# Swapping side chains on a nanobody against an MmcQ/YjbR family protein

A surface that mixes acidic, basic and greasy side chains poses a chemical problem: a binder has to cover the nonpolar parts without burying a charge that has no partner. The target here, an MmcQ/YjbR family DNA-binding protein from Actinomycetospora, offered such a surface. All structures and effects on binding below were computed, so they are plausible estimates rather than measurements.

Target sequence: MATIEDVLSLGSSLERSYPVHVRRCLKFRVGQIVYVAFSLDETVMGFAFPKEERAALVAAQPDRFRLPRASELRFHWVEADLATLDPVEAREFVVDAWRMVVPKKLTRAYDLAHPHGPG

Starting nanobody: QVQLQESGGGLVQAGGSLRLSCTTSGLLFRINVVSWFRQAPGEEREFVGAINRDDGDTDYADSVKGRFTISRDNAKNTFYLQMNSLKTEDTAVYYCAAGRGGIVRDEEYYSYWGQGTQVTVSS

Structure prediction before any mutation:
């Protein structure tokens, strides 16, 4: 079962990524783009995720994932209950989300340096 | 998760042809490259070829160039290995594998693997 602590160092160390708090909620950004955001109680992780695949993900695993609220449906975004993820899985979703917001050159370099993923 | 399932293996005479299929499911956006590897008994698993899903770029081991062709059907989430002019040396268990990165021959770079399908080429 994952917690915010399982992804904090990753969100701070990925190329061009930095943490911020907005209204006390932690987010990871690249430039002005939020690619990961946490609920105030730190139990829910929202993250960049292809909107073409998120309906299937939620339908297959509705106890783990959910669609964002209606105002956010136009964005590539999905939400997960952290307690339903293992730490490796949570870190993989963070790197997946980061890949969506950086140039392919950076994702290529990351993948070559981490053949087994973020660990 | 990503799941891969091979099919199409079997027995074929030397000089014959066979088409293998690799059907993909799950988190498909994690699949940027699909590769085929093979392993004969007592041998290390070896690279056969790969295709980049988005641009269709391919790479082939020298031992199969000109005889094997990899293709994709994105509507069916399926990748194919067309094997022509088969030789007894092609006898092996064939695996499909998928990764997030670019085409790489090293199996270490592929996170998702099928169960394998046996190809036997008789003389």
């Amino acid at each position: 079962m994952a917690t915010i602590e399982d992804v904090l160092s990753l969100g701070s160390s990925l190329e061009r990524s930095y943490p911020v708090h907005v209204r006390r909620c932690l987010k990871f950004r690249v430039g002005q783009i939020v690619y990961v955001a946490f609920s105030l109680d730190e139990t829910v992780m929202g993250f960049a995720f292809p909107k073409e695949e998120r309906a299937a993900l939620v339908a297959a695993q509705p106890d783990r994932f959910r669609l964002p609220r209606a105002s956010e449906l136009r964005f590539h975004w999905v939400e997960a209950d952290l307690a339903t993820l293992d730490p490796v899985e949570a870190r993989e979703f963070v790197v997946d989300a980061w890949r969506m917001v950086v140039p392919k050159k950076l994702t290529r370099a990351y993948d070559l340096a981490h053949p087994h993923g973020p660990g | 998760q990503v799941q891969l399932q091979e099919s199409g293996g079997g027995l074929v005479q030397a000089g014959g042809s066979l088409r293998l299929s690799c059907t993909t499911s799950g988190l498909l956006f994690r699949i940027n490259v699909v590769s085929w590897f093979r392993q004969a008994p007592g041998e290390e698993r070896e690279f056969v070829g790969a295709i980049n899903r988005d641009d269709g770029d391919t790479d082939y081991a020298d031992s199969v160039k000109g005889r094997f062709t990899i293709s994709r059907d994105n509507a069916k989430n399926t990748f194919y290995l067309q094997m022509n002019s088969l030789k007894t040396e092609d006898t092996a268990v064939y695996y499909c594998a998928a990764g997030r990165g670019g085409i790489v021959r090293d199996e270490e770079y592929y996170s998702y693997w099928g169960q394998g399908t046996q190809v036997t080429v008789s003389s």

Numbering runs sequentially along each chain, not by an antibody scheme. In the starting model, the nanobody's CDR1 loop laid Leu27 and Phe29 against target Phe49, while its Arg30 paired with target Glu92 and Asp96. From CDR3, Arg100 also reached target Asp96, and Glu108 and Tyr109 lay along the target's Leu112, Pro115 and His116.

Every swap was in the nanobody. Each design was made from the baseline, the best sequence so far, and compared with it.

## Glu108 to Leu and Tyr109 to Gly

Predicted binding was far weaker, and the swaps were dropped. In CDR3, Glu108 had hydrogen-bonded to target His116, and Tyr109 had covered target Leu112 and Pro115. Leucine's side chain cannot hydrogen-bond, and glycine offers no covering surface. No reliable complex emerged, so the explanation is an inference from the old contacts.

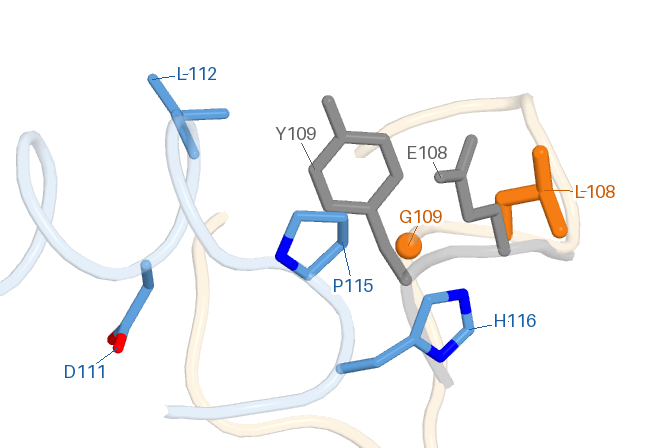
Tyr109 to Gly and Glu108 to Leu near target Leu112, Pro115 and His116, with old side chains gray, new ones orange and target residues blue. Only one of the repeated predictions is pictured each time, with dashes for its possible hydrogen bonds; the text follows the consensus of the predictions, so the two can differ.

## Val34 to Ala, Asp54 to Glu, Gly102 to Glu and Ser111 to Lys

These swaps were predicted to improve binding and became the baseline. In CDR3, Ser111 had only grazed target Pro115. The longer, positive Lys111 formed a salt bridge with target Glu92, lay against target His116 and hydrogen-bonded to its backbone. Glu54 in CDR2 paired with target Lys104, Glu102 brushed target Arg108, and Ala34 stayed out of contact. The binder's Glu108 now held only the backbone of target His116. Added charge pairing plausibly helped, though no swap was isolated.

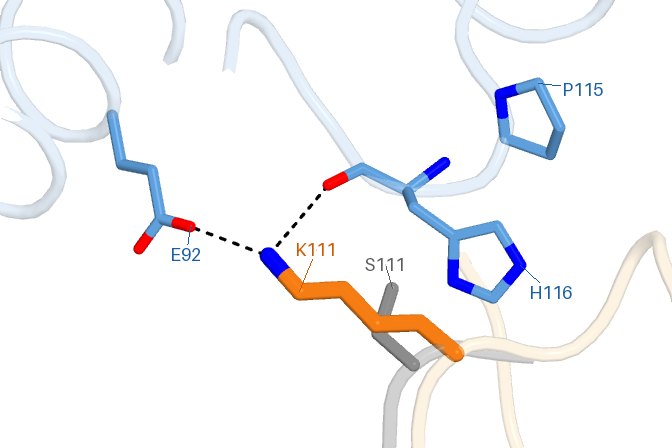
Ser111 to Lys beside target Glu92, Pro115 and His116.

## Gly26 to Ala, Phe29 to Tyr, Glu102 to Asp and Tyr110 to Phe

The result was a much poorer predicted binder and was set aside. Tyr29 kept the phenylalanine's contacts and added a hydrogen bond to target Asp96, while Asp102 gained a salt bridge with target Arg108. Phe110 still skimmed target His116. Position 26 lost its faint contact with target Glu53, and the binder's Tyr109 left target Pro115. These modest losses did not explain so large a drop.

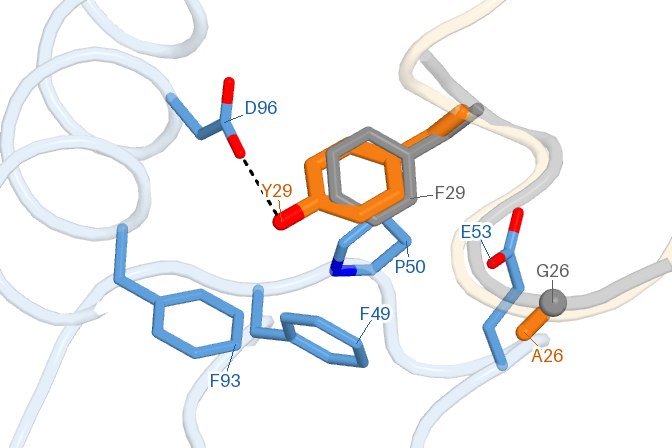
Phe29 to Tyr and Gly26 to Ala near target Phe49, Glu53 and Asp96.

## Glu54 to Leu, Glu102 to Val, Tyr109 to Ser and Tyr110 to Phe

This combination was predicted to impair binding severely, gave no dependable structure and was discarded. Nonpolar side chains replaced the acids facing target Lys104 and Arg108, and serine removed the ring that had covered target Leu112 and Pro115. Either kind of loss could have mattered.

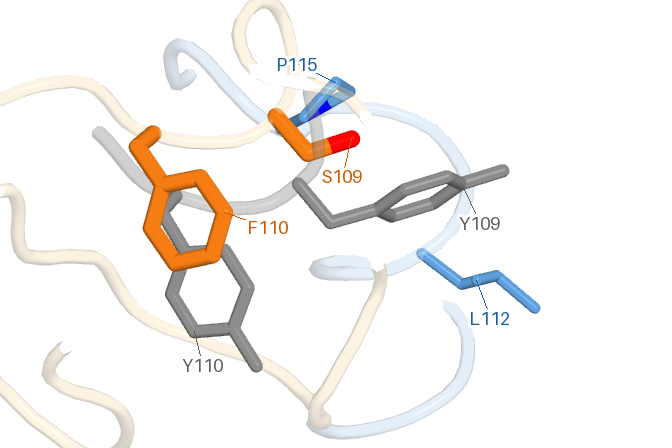
Tyr109 to Ser and Tyr110 to Phe near target Leu112 and Pro115.

## Leu27 to Phe, Phe29 to Arg, Arg30 to Tyr and Lys111 to Arg

Predicted binding weakened sharply, and the baseline stayed. The binder could not be placed reliably. Leu27 and Phe29 had covered the aromatic patch at target Phe49 and Phe93, probably a poor home for arginine. Tyrosine at 30 also lacked the charge to pair with target Glu92 and Asp96, although position 111 stayed positive.

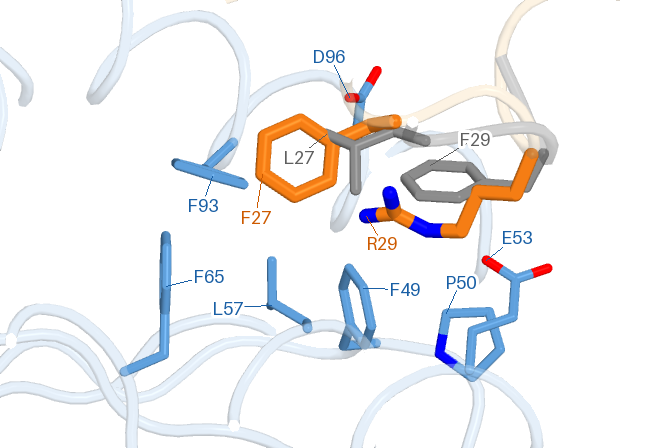
Phe29 to Arg and Leu27 to Phe near target Phe49, Phe93 and Asp96.

## Leu28 to Ser and Tyr109 to His

Predicted binding was essentially unchanged, so the baseline was retained. His109 kept a ring against target Pro115 but no longer reached target Leu112. The backbone hydrogen bonds from binder positions 28 and 29 to target Glu53 disappeared, and the binder's Arg100 switched from target Asp96 to Asp111. The lost contacts seemed dispensable, or were offset.

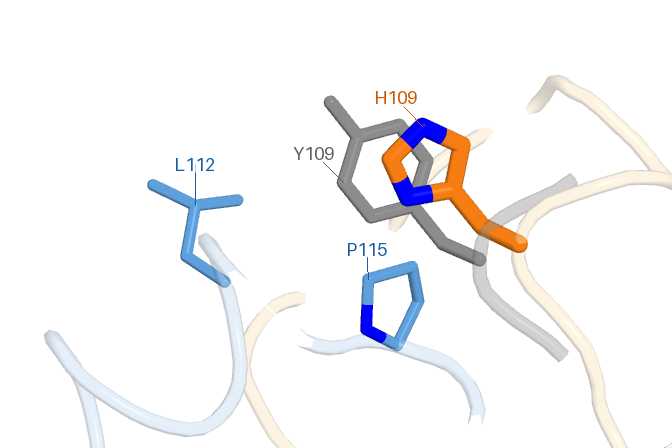
Tyr109 to His beside target Leu112 and Pro115.

## Arg30 to Phe and Arg100 to His

This design was expected to be a far weaker binder and was abandoned, with no convincing complex. Both arginines had formed salt bridges with target Asp96, and Arg30 with target Glu92 too. Phenylalanine is uncharged and histidine mostly so, which probably left the acidic patch poorly matched.

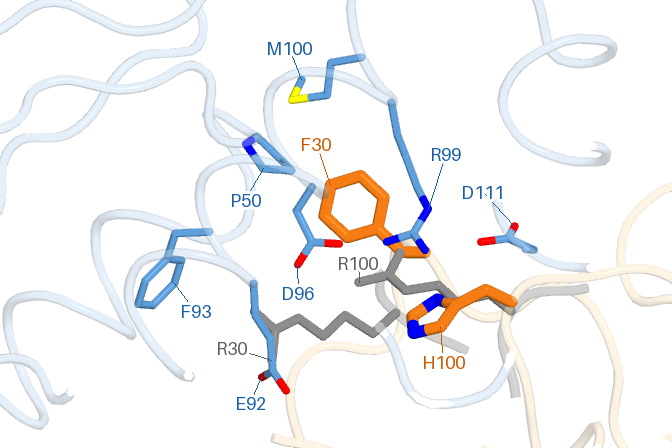
Arg30 to Phe and Arg100 to His near target Glu92, Asp96 and Arg99.

## Arg30 to Tyr and Glu108 to Leu

The pair was predicted to weaken binding greatly and was not kept. Its placement was uncertain. Glu108 had been bonding to the backbone of target His116, whereas Arg30 had paired with target Glu92 and Asp96. The lost salt bridges were the likelier cause, though both swaps may have contributed.

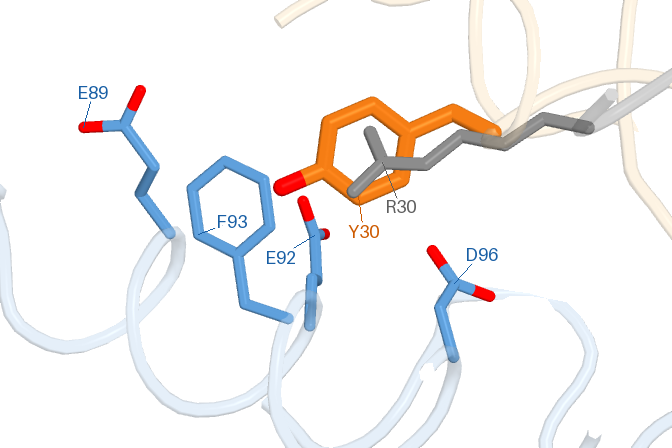
Arg30 to Tyr near target Glu92, Phe93 and Asp96.

## Asp57 to Ser and Gly101 to Ser

Predicted binding was stronger, and both serines joined the baseline. Neither position, in CDR2 and CDR3 respectively, touched the target consistently before or after, so contacts did not explain the gain. Replacing a glycine can steady a loop, but that remained conjecture.

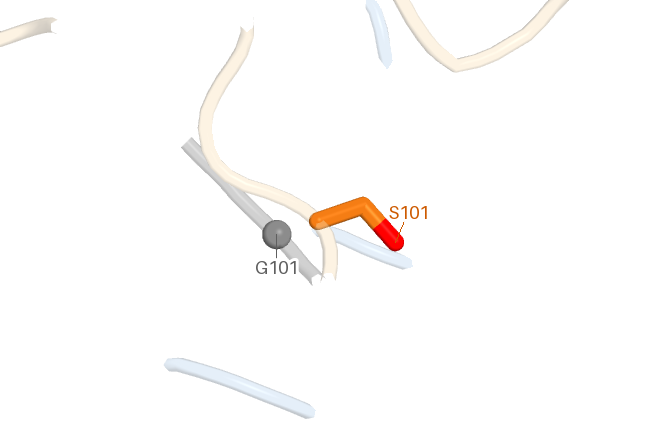
Gly101 to Ser, with no target residue close enough to be drawn.

## Gly26 to Arg and Glu102 to Gln

These swaps made a far poorer predicted binder, without a trustworthy structure, and were dropped. Gly26 had only brushed target Glu53, and Glu102 target Arg108. Such light contacts explained little. Losing glycine's backbone freedom, or the negative charge near a basic patch, might have been costly.

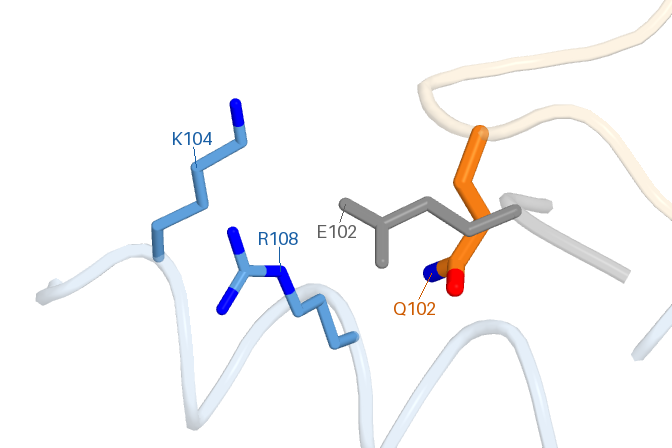
Glu102 to Gln, overlaid on the earlier design's pose, near target Lys104 and Arg108.

## Leu27 to Ile, Arg30 to Ile, Tyr109 to Gly and Tyr110 to Phe

Binding was predicted to be much weaker, and the baseline held. No credible complex formed. Isoleucine kept position 27 greasy, but the design gave up both the charge facing target Glu92 and Asp96 and the ring over target Pro115, probably undermining CDR1 and CDR3 together.

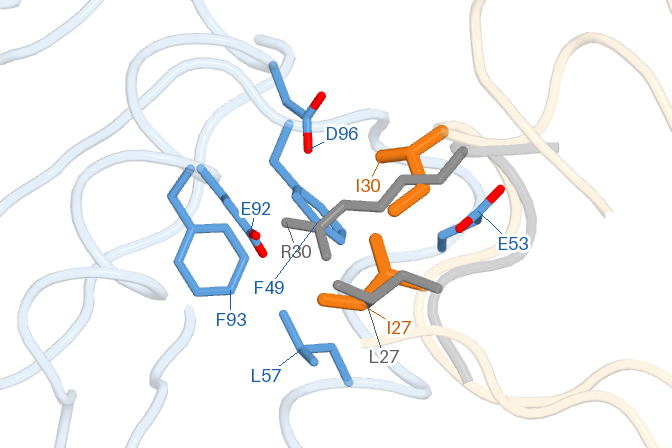
Leu27 to Ile and Arg30 to Ile near target Phe49, Glu92, Phe93 and Asp96.

## Phe29 to Ile and Arg100 to Pro

Together these were predicted to impair binding badly and were left behind. Ile29 still met target Phe49, Pro50 and Asp96 but no longer lay against target Glu53. Pro100 stayed against target Arg99 and Asp111, without the salt bridge to Asp96, and the binder's Tyr109 slipped off target Pro115. Proline may also have constrained CDR3. New contacts elsewhere, including a hydrogen bond from Ser101 to target Thr107, did not compensate.

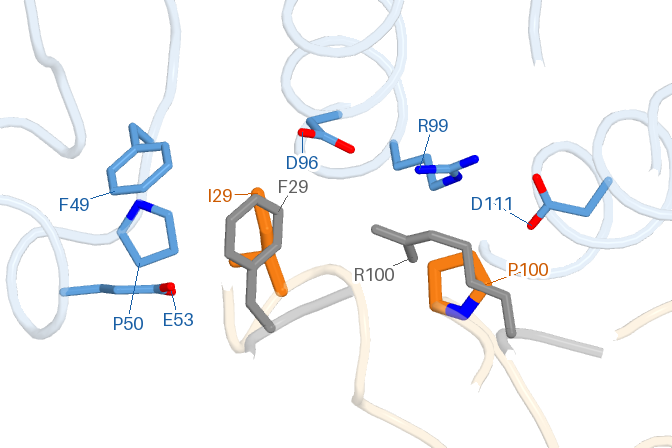
Phe29 to Ile and Arg100 to Pro near target Phe49, Asp96 and Arg99.

## Leu27 to Tyr, Leu28 to Phe, Arg30 to Lys and Arg53 to Gly

The design was expected to be a much weaker binder and was not adopted. Its position on the target was unresolved. Larger rings may have crowded CDR1 near target Phe49 and Glu53. Lysine preserved the charge at 30, but lacks the broad guanidinium group that had spanned target Glu92 and Asp96. The binder's Arg53 had made no lasting contact.

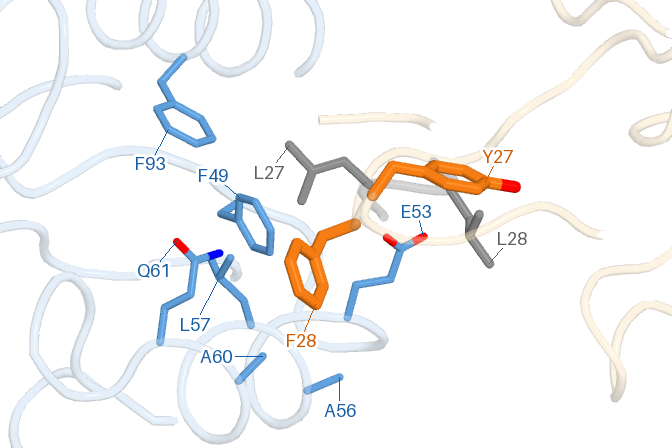
Leu27 to Tyr and Leu28 to Phe, overlaid on the earlier design's pose, near target Phe49, Glu53 and Phe93.

## Gly26 to Met, Phe29 to Val, Ile103 to Ala and Lys111 to Tyr

Predicted binding fell steeply, no reliable arrangement appeared, and the baseline stood. Valine offered less surface to target Phe49, and tyrosine could not replace lysine's salt bridge with target Glu92. Gly26 and Ile103 had made only glancing contacts, though their swaps could not be cleared.

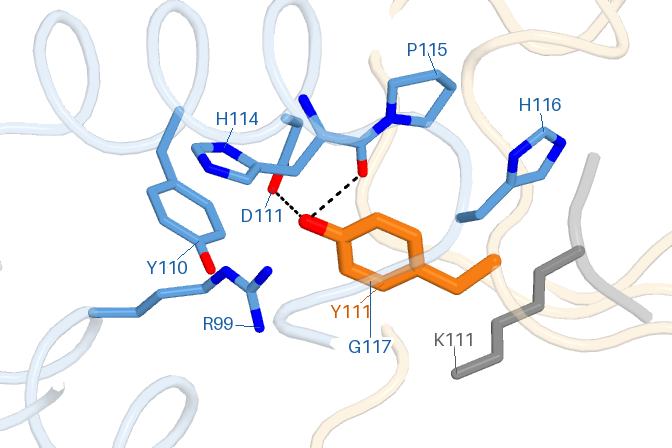
Lys111 to Tyr near target Pro115 and His116.

## Arg53 to His, Arg100 to Trp, Glu102 to Trp and Glu108 to Ile

This set was predicted to weaken binding greatly and was discarded. Trp102 lay against target Arg108 and hydrogen-bonded to target Asp111. Trp100 still leaned on target Arg99 but lost the salt bridge to Asp96. His53 stayed clear of the target, and Ile108 was as peripheral as the glutamate had been. Extra aromatic surface apparently did not make up for lost charge.

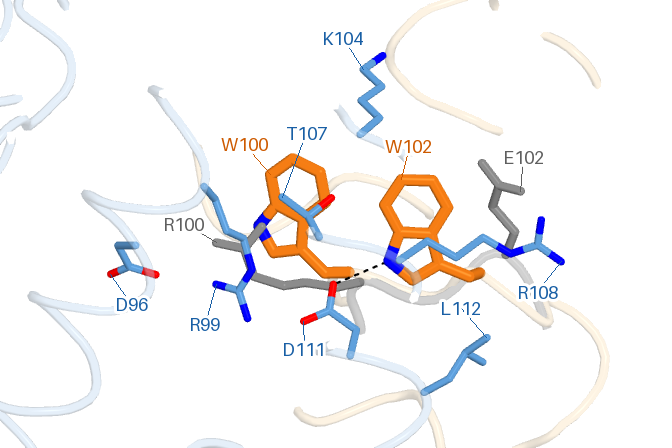
Glu102 to Trp and Arg100 to Trp near target Arg99, Arg108 and Asp111.

## Phe29 to Leu and Tyr109 to Leu

Predicted binding was weaker, and the aromatic residues were retained. Leu29 kept all of the phenylalanine's partners, while Leu109 held target Pro115 but lost Leu112. The binder's Arg100 moved from target Asp96 to Asp111. Similar CDR3 changes had been tolerated with His109, so the contacts alone did not explain the decline. Flat rings may simply have fitted better.

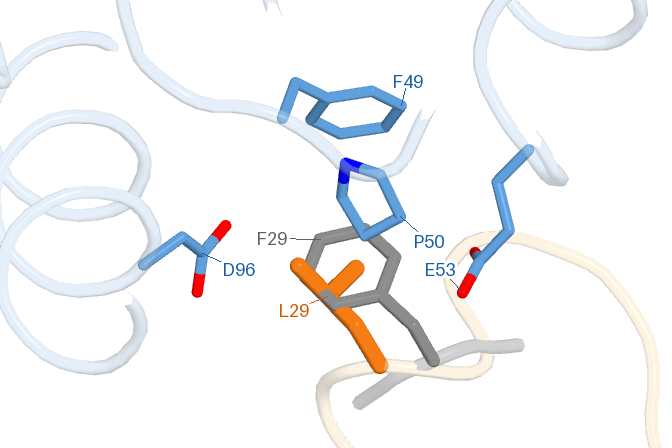
Phe29 to Leu beside target Phe49, Pro50, Glu53 and Asp96.

## Leu28 to Thr and Asn32 to Lys

These CDR1 swaps were predicted to strengthen binding and were carried into the baseline. As with Ser28, the backbone bonds to target Glu53 vanished, Arg30 settled against target Asp96, and Arg100 paired with target Asp111 instead of Asp96. The binder's Tyr109 left target Leu112, and Lys32 merely grazed target Arg108. CDR1 may have seated better, but the source of the gain was unclear.

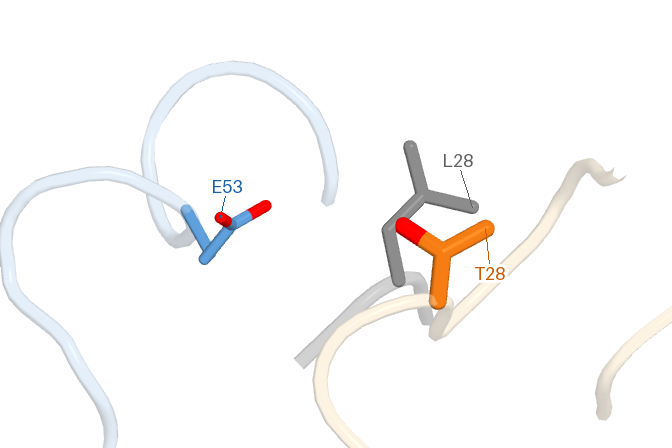
Leu28 to Thr beside target Glu53.

## Leu27 to Lys and Arg100 to Leu

The outcome was a far poorer predicted binder, with no dependable complex, and the baseline remained. Lysine put a charge where leucine had met target Phe49 and Phe93, and leucine removed the charge that had paired with target Asp111. Both probably mismatched their surroundings.

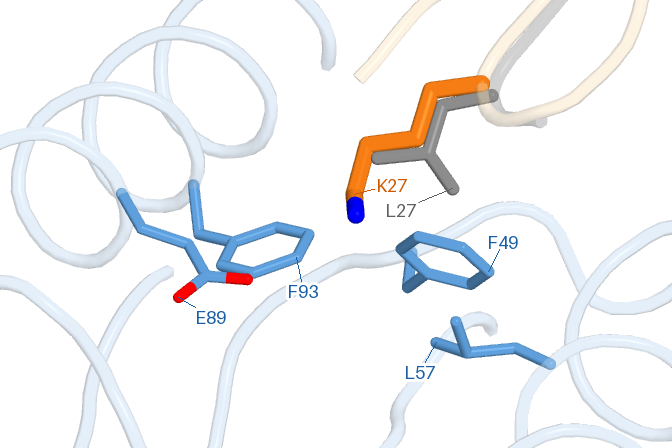
Leu27 to Lys, overlaid on the earlier design's pose, near target Phe49, Leu57 and Phe93.

## The resulting nanobody

The best design carried Thr28, Lys32, Ala34, Glu54, Ser57, Ser101, Glu102 and Lys111. Its predicted binding was far stronger than the start's, and its interface was modelled with confidence. There, Glu102 formed a salt bridge with target Arg108 and Ile103 rested against target Leu112, while Glu54's earlier pairing was no longer evident.

Final sequence: QVQLQESGGGLVQAGGSLRLSCTTSGLTFRIKVASWFRQAPGEEREFVGAINREDGSTDYADSVKGRFTISRDNAKNTFYLQMNSLKTEDTAVYYCAAGRSEIVRDEEYYKYWGQGTQVTVSS

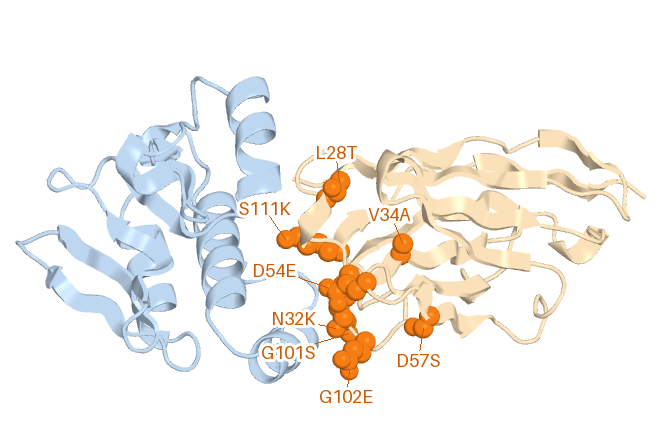
The whole final complex, with the target pale blue, the binder pale orange and side chains that differ from the start as orange spheres.

## What this target wanted

The predictions favored nonpolar Leu27 and Phe29 over the target's Phe49 and Phe93 patch, with positive charges facing its acids: Arg30 at Glu92 and Asp96, Arg100 at Asp111 or Asp96, and Lys111 at Glu92. They also favored Glu102 opposite target Arg108 and a ring at 109 against target Pro115, with histidine tolerated there. A small polar residue suited position 28.

They disfavored designs that replaced Arg30, Arg100 or Gly26, put charge on the aromatic patch, or removed the ring at 109. Because swaps always came in groups, these preferences remained inferences. Extra contacts alone did not ensure stronger predicted binding, and the best design matched charge and nonpolar surface to the target patch by patch.